# A minibinder against a bacterial Fe2+/Zn2+ uptake regulator

The starting design was a 63-residue minibinder of three helices, which laid its third helix across a bacterial Fe2+/Zn2+ uptake regulation protein. All structures and binding effects described here were inferred by computation rather than observed.

Target sequence: MQQNNLKKEVMKMTYKVEELKDYLKKHGIRPSTIRLKILQYLLENRIHPTAEDIYKSLVNDIPTLSKTSVYNTLDLFLEKGVVNTLSLKEKELRYDINTYLHGHFKCEVCGKVYDFPVTDKILEVNELEGFTIKSIDINAYGICKKCNEKIKNNKEEE

Starting binder sequence: RDEFYRLLRRLFKEVLSMPLSDEDRRKFGYEFYRIFRMIRNGSDPVDIRIALADLAELIERAQ

Backbone model:
Amino acid sequence: MQQNNLKKEVMKMTYKVEELKDYLKKHGIRPSTIRLKILQYLLENRIHPTAEDIYKSLVNDIPTLSKTSVYNTLDLFLEKGVVNTLSLKEKELRYDINTYLHGHFKCEVCGKVYDFPVTDKILEVNELEGFTIKSIDINAYGICKKCNEKIKNNKEEE
Amino acid sequence: RDEFYRLLRRLFKEVLSMPLSDEDRRKFGYEFYRIFRMIRNGSDPVDIRIALADLAELIERAQ
Repeated sequence: MQQNNLKKEVMKMTYKVEELKDYLKKHGIRPSTIRLKILQYLLENRIHPTAEDIYKSLVNDIPTLSKTSVYNTLDLFLEKGVVNTLSLKEKELRYDINTYLHGHFKCEVCGKVYDFPVTDKILEVNELEGFTIKSIDINAYGICKKCNEKIKNNKEEE
Repeated sequence: RDEFYRLLRRLFKEVLSMPLSDEDRRKFGYEFYRIFRMIRNGSDPVDIRIALADLAELIERAQ
């Protein structure tokens, strides 16, 4: 149940097509209808989607869309820095439009993935002095607040 | 640009009303300042919207 609509209020801001085109061009990507639609999906659906999630959502509006086109676009976005991937010990990769350094928590009960901020202090690793760090993955696993509350409430109702 | 500032101020007011620890207030403060700098420095509108949406999610989760 959503009691606060702050995320929806921010997401009500429409993305102008020209802004999306400029964003792709800034990343060295020639805009196309499929590329713009996938970018828009990622911006509007902050759920860390898999390629399958993206395909299933878009194929209804773009009947000629192939899974191959979705995978190729996501590979290009990854290569050009538009997205990062999350493995999260899952069979399929998830994609994240937020490429600023942060962490991901996966709830092992409900499967939901949460973002959490981290500080630059994670980069203060003396043992890596002189190394070039190309990427950092910060993953946590456990039971989320909502699932913990459900477990607690069920015990109290016994 | 003005819309981005408006949204940031709205999120800021929401956080001010919340019973947060000093540590959590500091963490939100860093995120607000980061986004404020993005807007002031003219960062790409798409990047600003990504950051605002993620901050809104963090606030909702902390409530």

On helix 3, binder V46 and I50 covered a largely nonpolar patch formed by target Y23, L43, I97 and N98. Around it, binder D44 and D47 paired with target K26, binder R49 with target E19, and binder D54 with target R46. Helix 1 lay along target L6, E9 and M13, while helix 2 reached target Y100 and P117. Each step altered the parent, meaning the best design up to that point.

## The central patch and its flanks

Carrying E31->H and I50->V, the binder was predicted to attach far less firmly. In the parent, E31 rested on target P117, and I50 on target L43, I97 and N98. Valine is one carbon smaller and may have underfilled that patch, but the variant could not be placed reliably on the target, and neither substitution was tested alone.

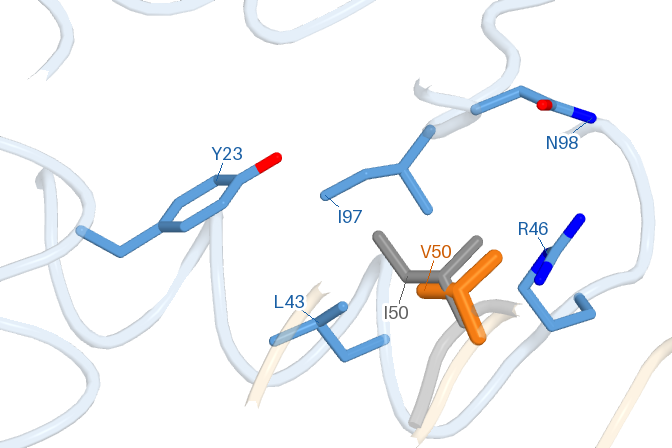
I50->V beside target L43, I97 and N98, with the old side chain in gray, the new one in orange and target residues in blue. The close-ups each come from a single predicted structure, whose polar contacts are dashed; a bond that most other predictions lack is treated as absent in the text.

With E14->D and R34->S, the modelled complex appeared less stable than the parent. Binder E14 had leaned on target L6, which the shorter aspartate only grazed, and serine gave up the arginine's contact with target Y100. Lost reach on both flanks is a plausible cause.

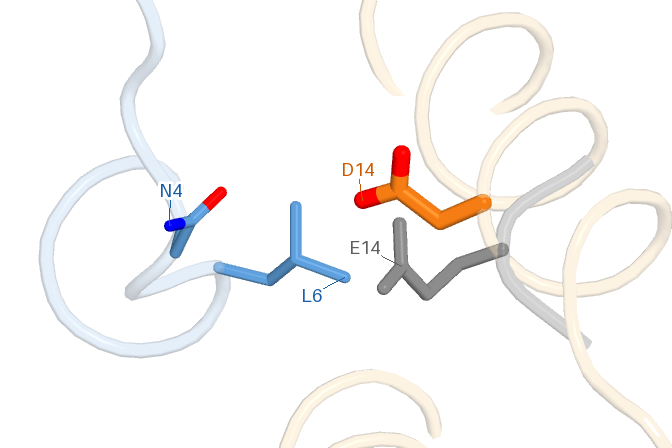
E14->D near target N4 and L6.

Judged against the parent, R34->M with D54->L conferred greatly diminished predicted binding. Binder R34 had touched target Y100, while D54 had formed a salt bridge with target R46 and a hydrogen bond with N98, despite lying near the like charge of D115. Leucine can make neither bond, which may explain the loss, although no dependable arrangement of the complex emerged to confirm it.

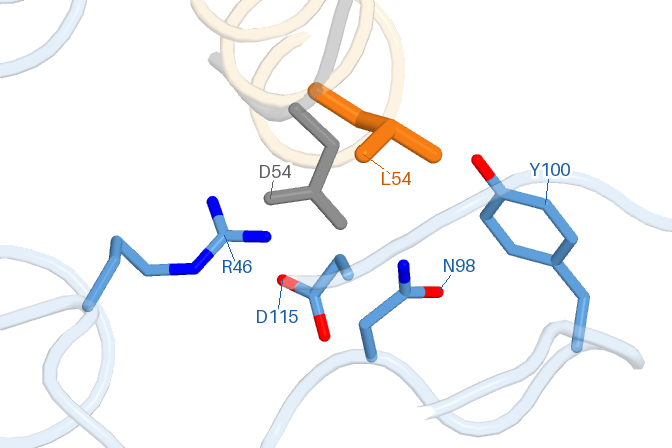
D54->L among target R46, N98, Y100 and D115.

Carrying I50->Y and A56->M, the binder was expected to hold less firmly. Both larger residues kept their old partners, with the tyrosine adding target R46 and the methionine target Q3. However, contacts along helix 1 shifted, and binder R49 lost its hydrogen bond to the backbone of target M13. The added bulk may have disturbed the overall fit, and the starting design remained the parent.

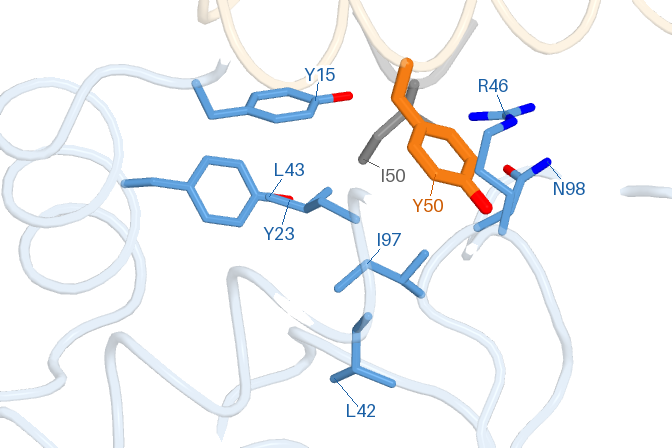
I50->Y against target L43, R46, I97 and N98.

## Helix 3 and the loop leading into it

With D44->H and R49->K, the computed complex appeared more stable than the parent. Histidine exchanged the aspartate's salt bridge to target K26 for a hydrogen bond to target D22, still lying against Y23 and K26. Lysine preserved the arginine's salt bridge to target E19, its contacts with M13 and Y15 and its bond to the T14 backbone, though not the bond to the M13 backbone. Removing a negative charge near target D22 may have helped, but the two effects cannot be separated. Both substitutions were carried forward.

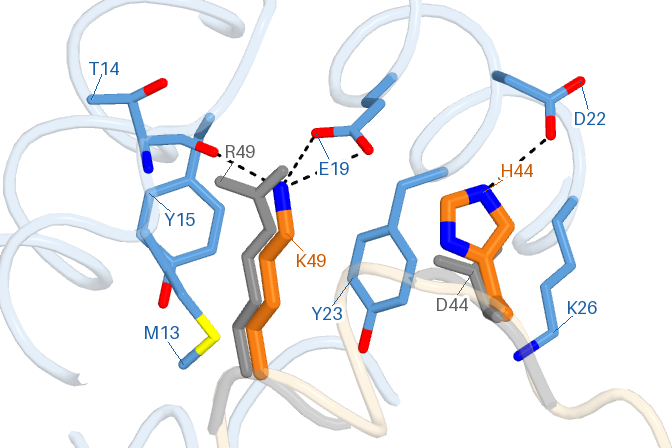
R49->K and D44->H along target M13, T14, Y15, E19, D22, Y23 and K26.

Relative to this new parent, L52->K diminished predicted binding. Leucine and lysine both touched target M13, so the contacts do not explain the difference. A charge may simply be costly beside that nonpolar side chain.

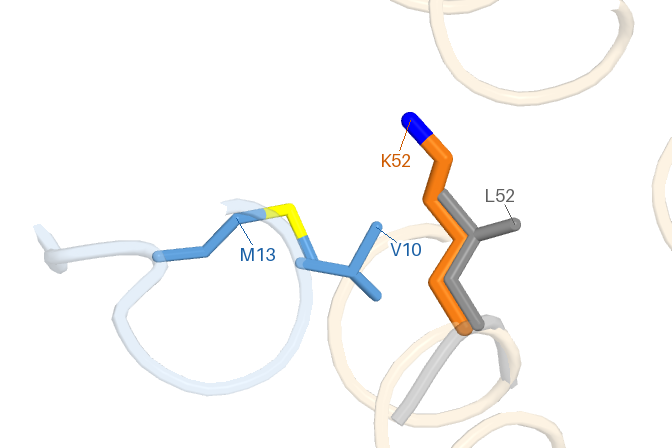
L52->K next to target V10 and M13.

Bearing H44->I and D54->Q, the binder was predicted to attach much less firmly. Isoleucine stayed against target Y23 and K26 but could not bond to D22. Glutamine kept the hydrogen bond to target N98 and removed the repulsion with D115, at the price of the salt bridge to R46. Both steps that neutralized binder D54 thus fared very poorly, suggesting that its charge mattered, though each included a second substitution.

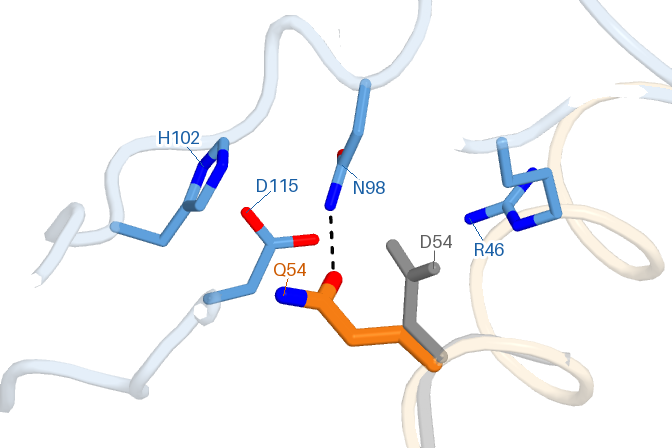
D54->Q among target R46, N98, H102 and D115.

With E31->Y and K49->E, the modelled complex looked less stable than the parent. Tyrosine met target P117 just as the glutamate had. At binder position 49, contact with target M13 and Y15 survived, but the bond to the T14 backbone vanished and attraction to E19 became repulsion. The charge reversal is the likelier cause.

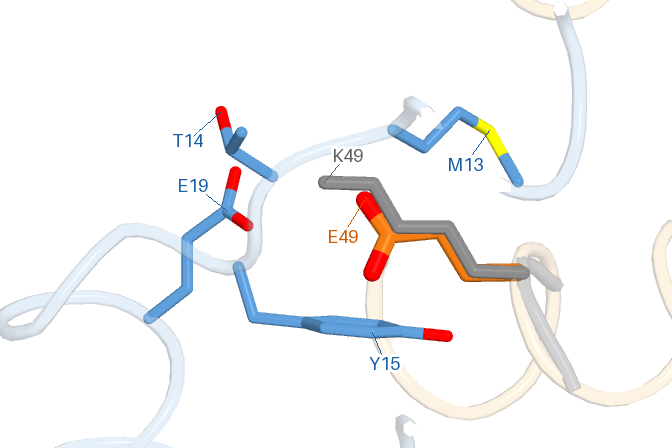
K49->E beside target M13, T14, Y15 and E19.

Judged against the parent, A53->K conferred improved predicted binding. Alanine had scarcely reached target V10 and R46. Lysine extended along target V10, M11, M13 and R46 and donated a hydrogen bond to the M13 backbone, while binder E57 gained contact with target M11 and a salt bridge to R46. A long hydrocarbon stem with a polar tip apparently suited this unfilled space, and K53 joined the parent.

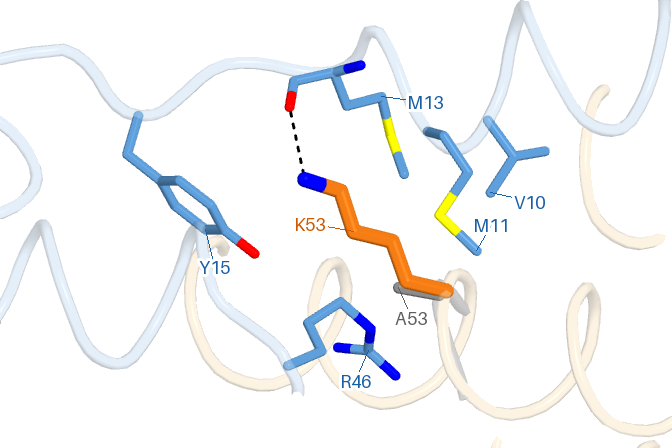
A53->K amid target V10, M11, M13, Y15 and R46.

Carrying H44->K and Q63->S, the binder was expected to attach far less firmly. Histidine had lain against target E19, Y23 and K26 and bonded to D22, whereas lysine merely brushed K26, perhaps repelled by its like charge. At the binder's C terminus, serine retained the hydrogen bond to target Q3 but lost the glutamine's packing there. The larger change was at position 44, though it was not isolated.

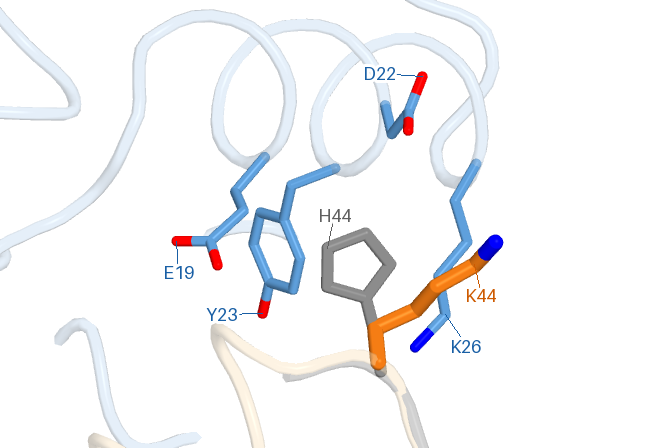
H44->K near target E19, D22, Y23 and K26.

## Along helix 2

With F28->L, the computed complex appeared about as stable as the parent. Neither side chain made lasting contact with the target, consistent with a position outside the interface. The parent kept F28.

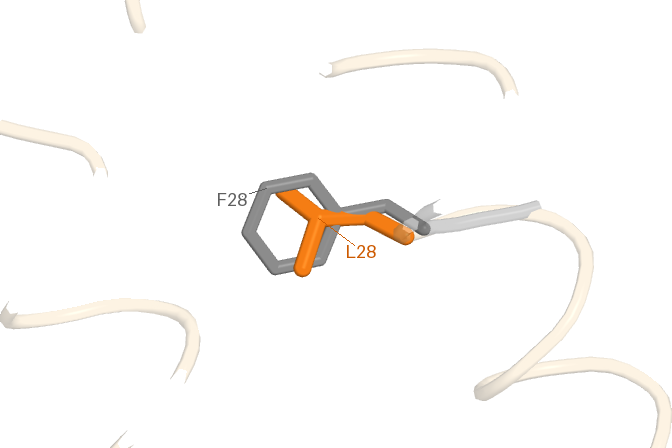
F28->L on the binder, with no target residue close enough to be drawn.

Y30->F conferred essentially no change in predicted binding. Tyrosine had hydrogen-bonded to target Y100 and touched T119, and phenylalanine sustained neither contact. These interactions apparently contributed little, as is common where water competes for a polar group.

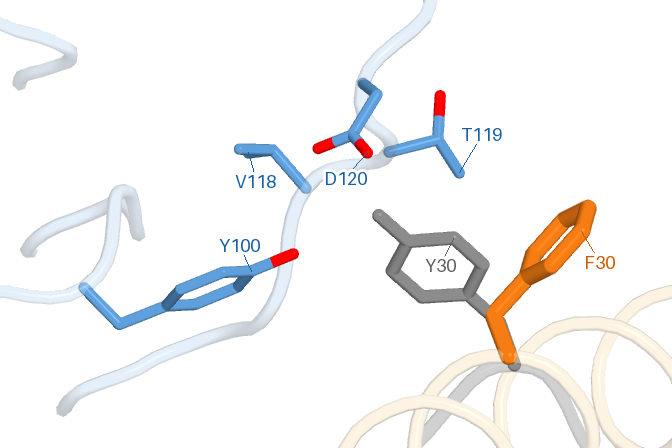
Y30->F near target Y100, V118, T119 and D120.

Carrying R26->E and Y30->Q, the binder was predicted to attach with roughly equal firmness. Position 26 had no persistent target partner with either charge. Glutamine at 30 kept the contact with target T119 without the bond to Y100, again suggesting that this bond was dispensable. The parent was unchanged.

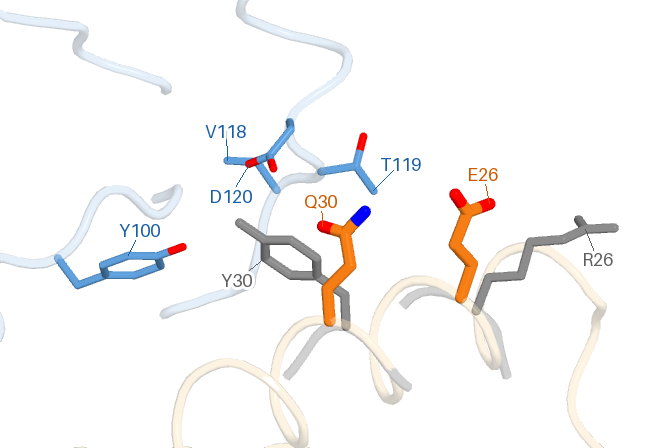
Y30->Q and R26->E, shown with target Y100, V118, T119 and D120.

## The borders of helix 3 and the face of helix 1

With A51->Q and L58->M, the modelled complex seemed about as stable as the parent. Glutamine bonded to target N98, where alanine had made no regular contact, and methionine extended the leucine's contact with target P117 to D115 and F116. Meanwhile binder E57 lost its salt bridge to target R46, and binder Q63 its bond to target Q3. Gains and losses may have cancelled, and the pair was not adopted.

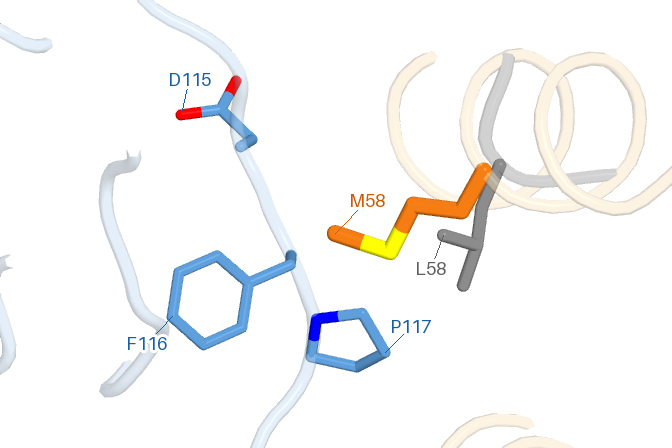
L58->M against target D115, F116 and P117.

Compared with the parent, E57->D left predicted binding about the same. Aspartate kept the salt bridge to target R46, added one to K7 and gave up the glutamate's contact with M11. Either acid seemed to serve near these basic residues, and E57 stayed.

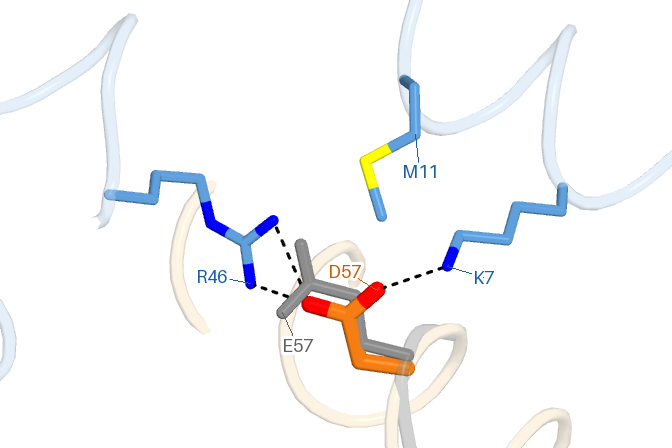
E57->D with target K7, M11 and R46.

Carrying L7->A and A51->Q, the binder was predicted to attach more firmly. Leucine had rested on target E9 and M13, whereas alanine only skimmed V10, and binder F4 now met target M13. Glutamine again supplied the hydrogen bond to target N98 that A51 lacked. A smaller residue at 7 may have let helix 1 settle differently, or the glutamine may have paid off in the absence of M58. A few contacts elsewhere were lost, so the cause is uncertain. Both substitutions were kept.

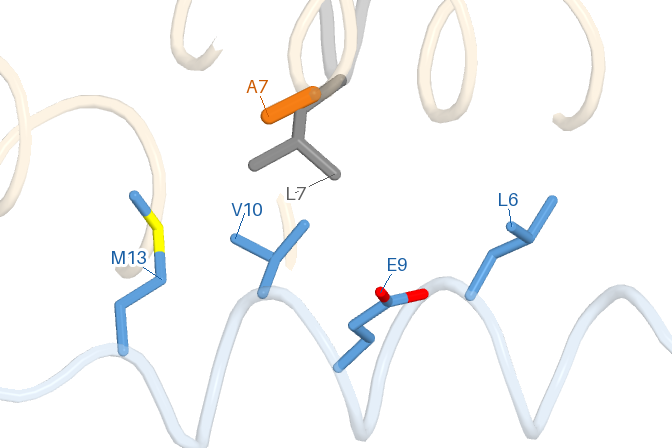
L7->A facing target L6, E9, V10 and M13.

## The interface as a whole

The best design combined L7->A, D44->H, R49->K, A51->Q and A53->K. Its predicted binding was far better than that of the starting design, and its interface was modelled with confidence.

Final binder sequence: RDEFYRALRRLFKEVLSMPLSDEDRRKFGYEFYRIFRMIRNGSHPVDIKIQLKDLAELIERAQ

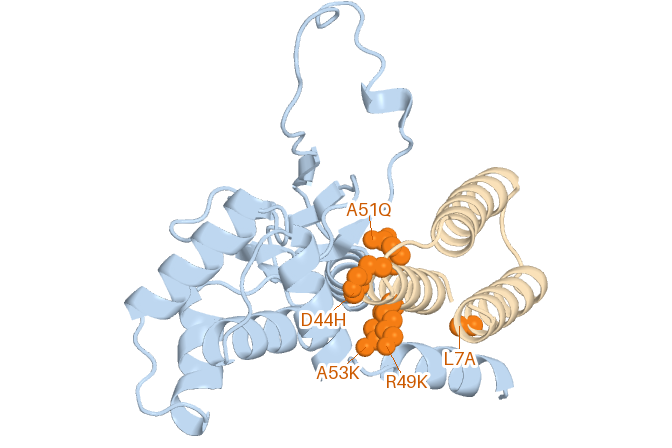
The whole final complex, with the target in pale blue, the binder in pale orange and side chains that differ from the start as orange spheres.

The predictions favor an interface carried by helix 3, with medium-sized nonpolar residues, V46 and I50, on the patch around target L43. Around them they favor matched charges: binder D47 for target K26, K49 for target E19, and D54 for target R46. They also favor a long hydrogen-bond donor at 53, where lysine reached the target M13 backbone and gave the only gain traceable to a single substitution. Histidine at 44 against target Y23 and K26, glutamine at 51 toward target N98, and alanine at 7 were each favored as part of a pair.

The predictions argue against lysine at binder position 52 and, on the evidence of paired substitutions, against an acid at 49, a neutral residue at 54, valine or tyrosine at 50, isoleucine or lysine at 44, and shortening 14 and 34 together. Binder positions 26, 28, 30 and 57 tolerated the changes tried and appear to offer the most freedom.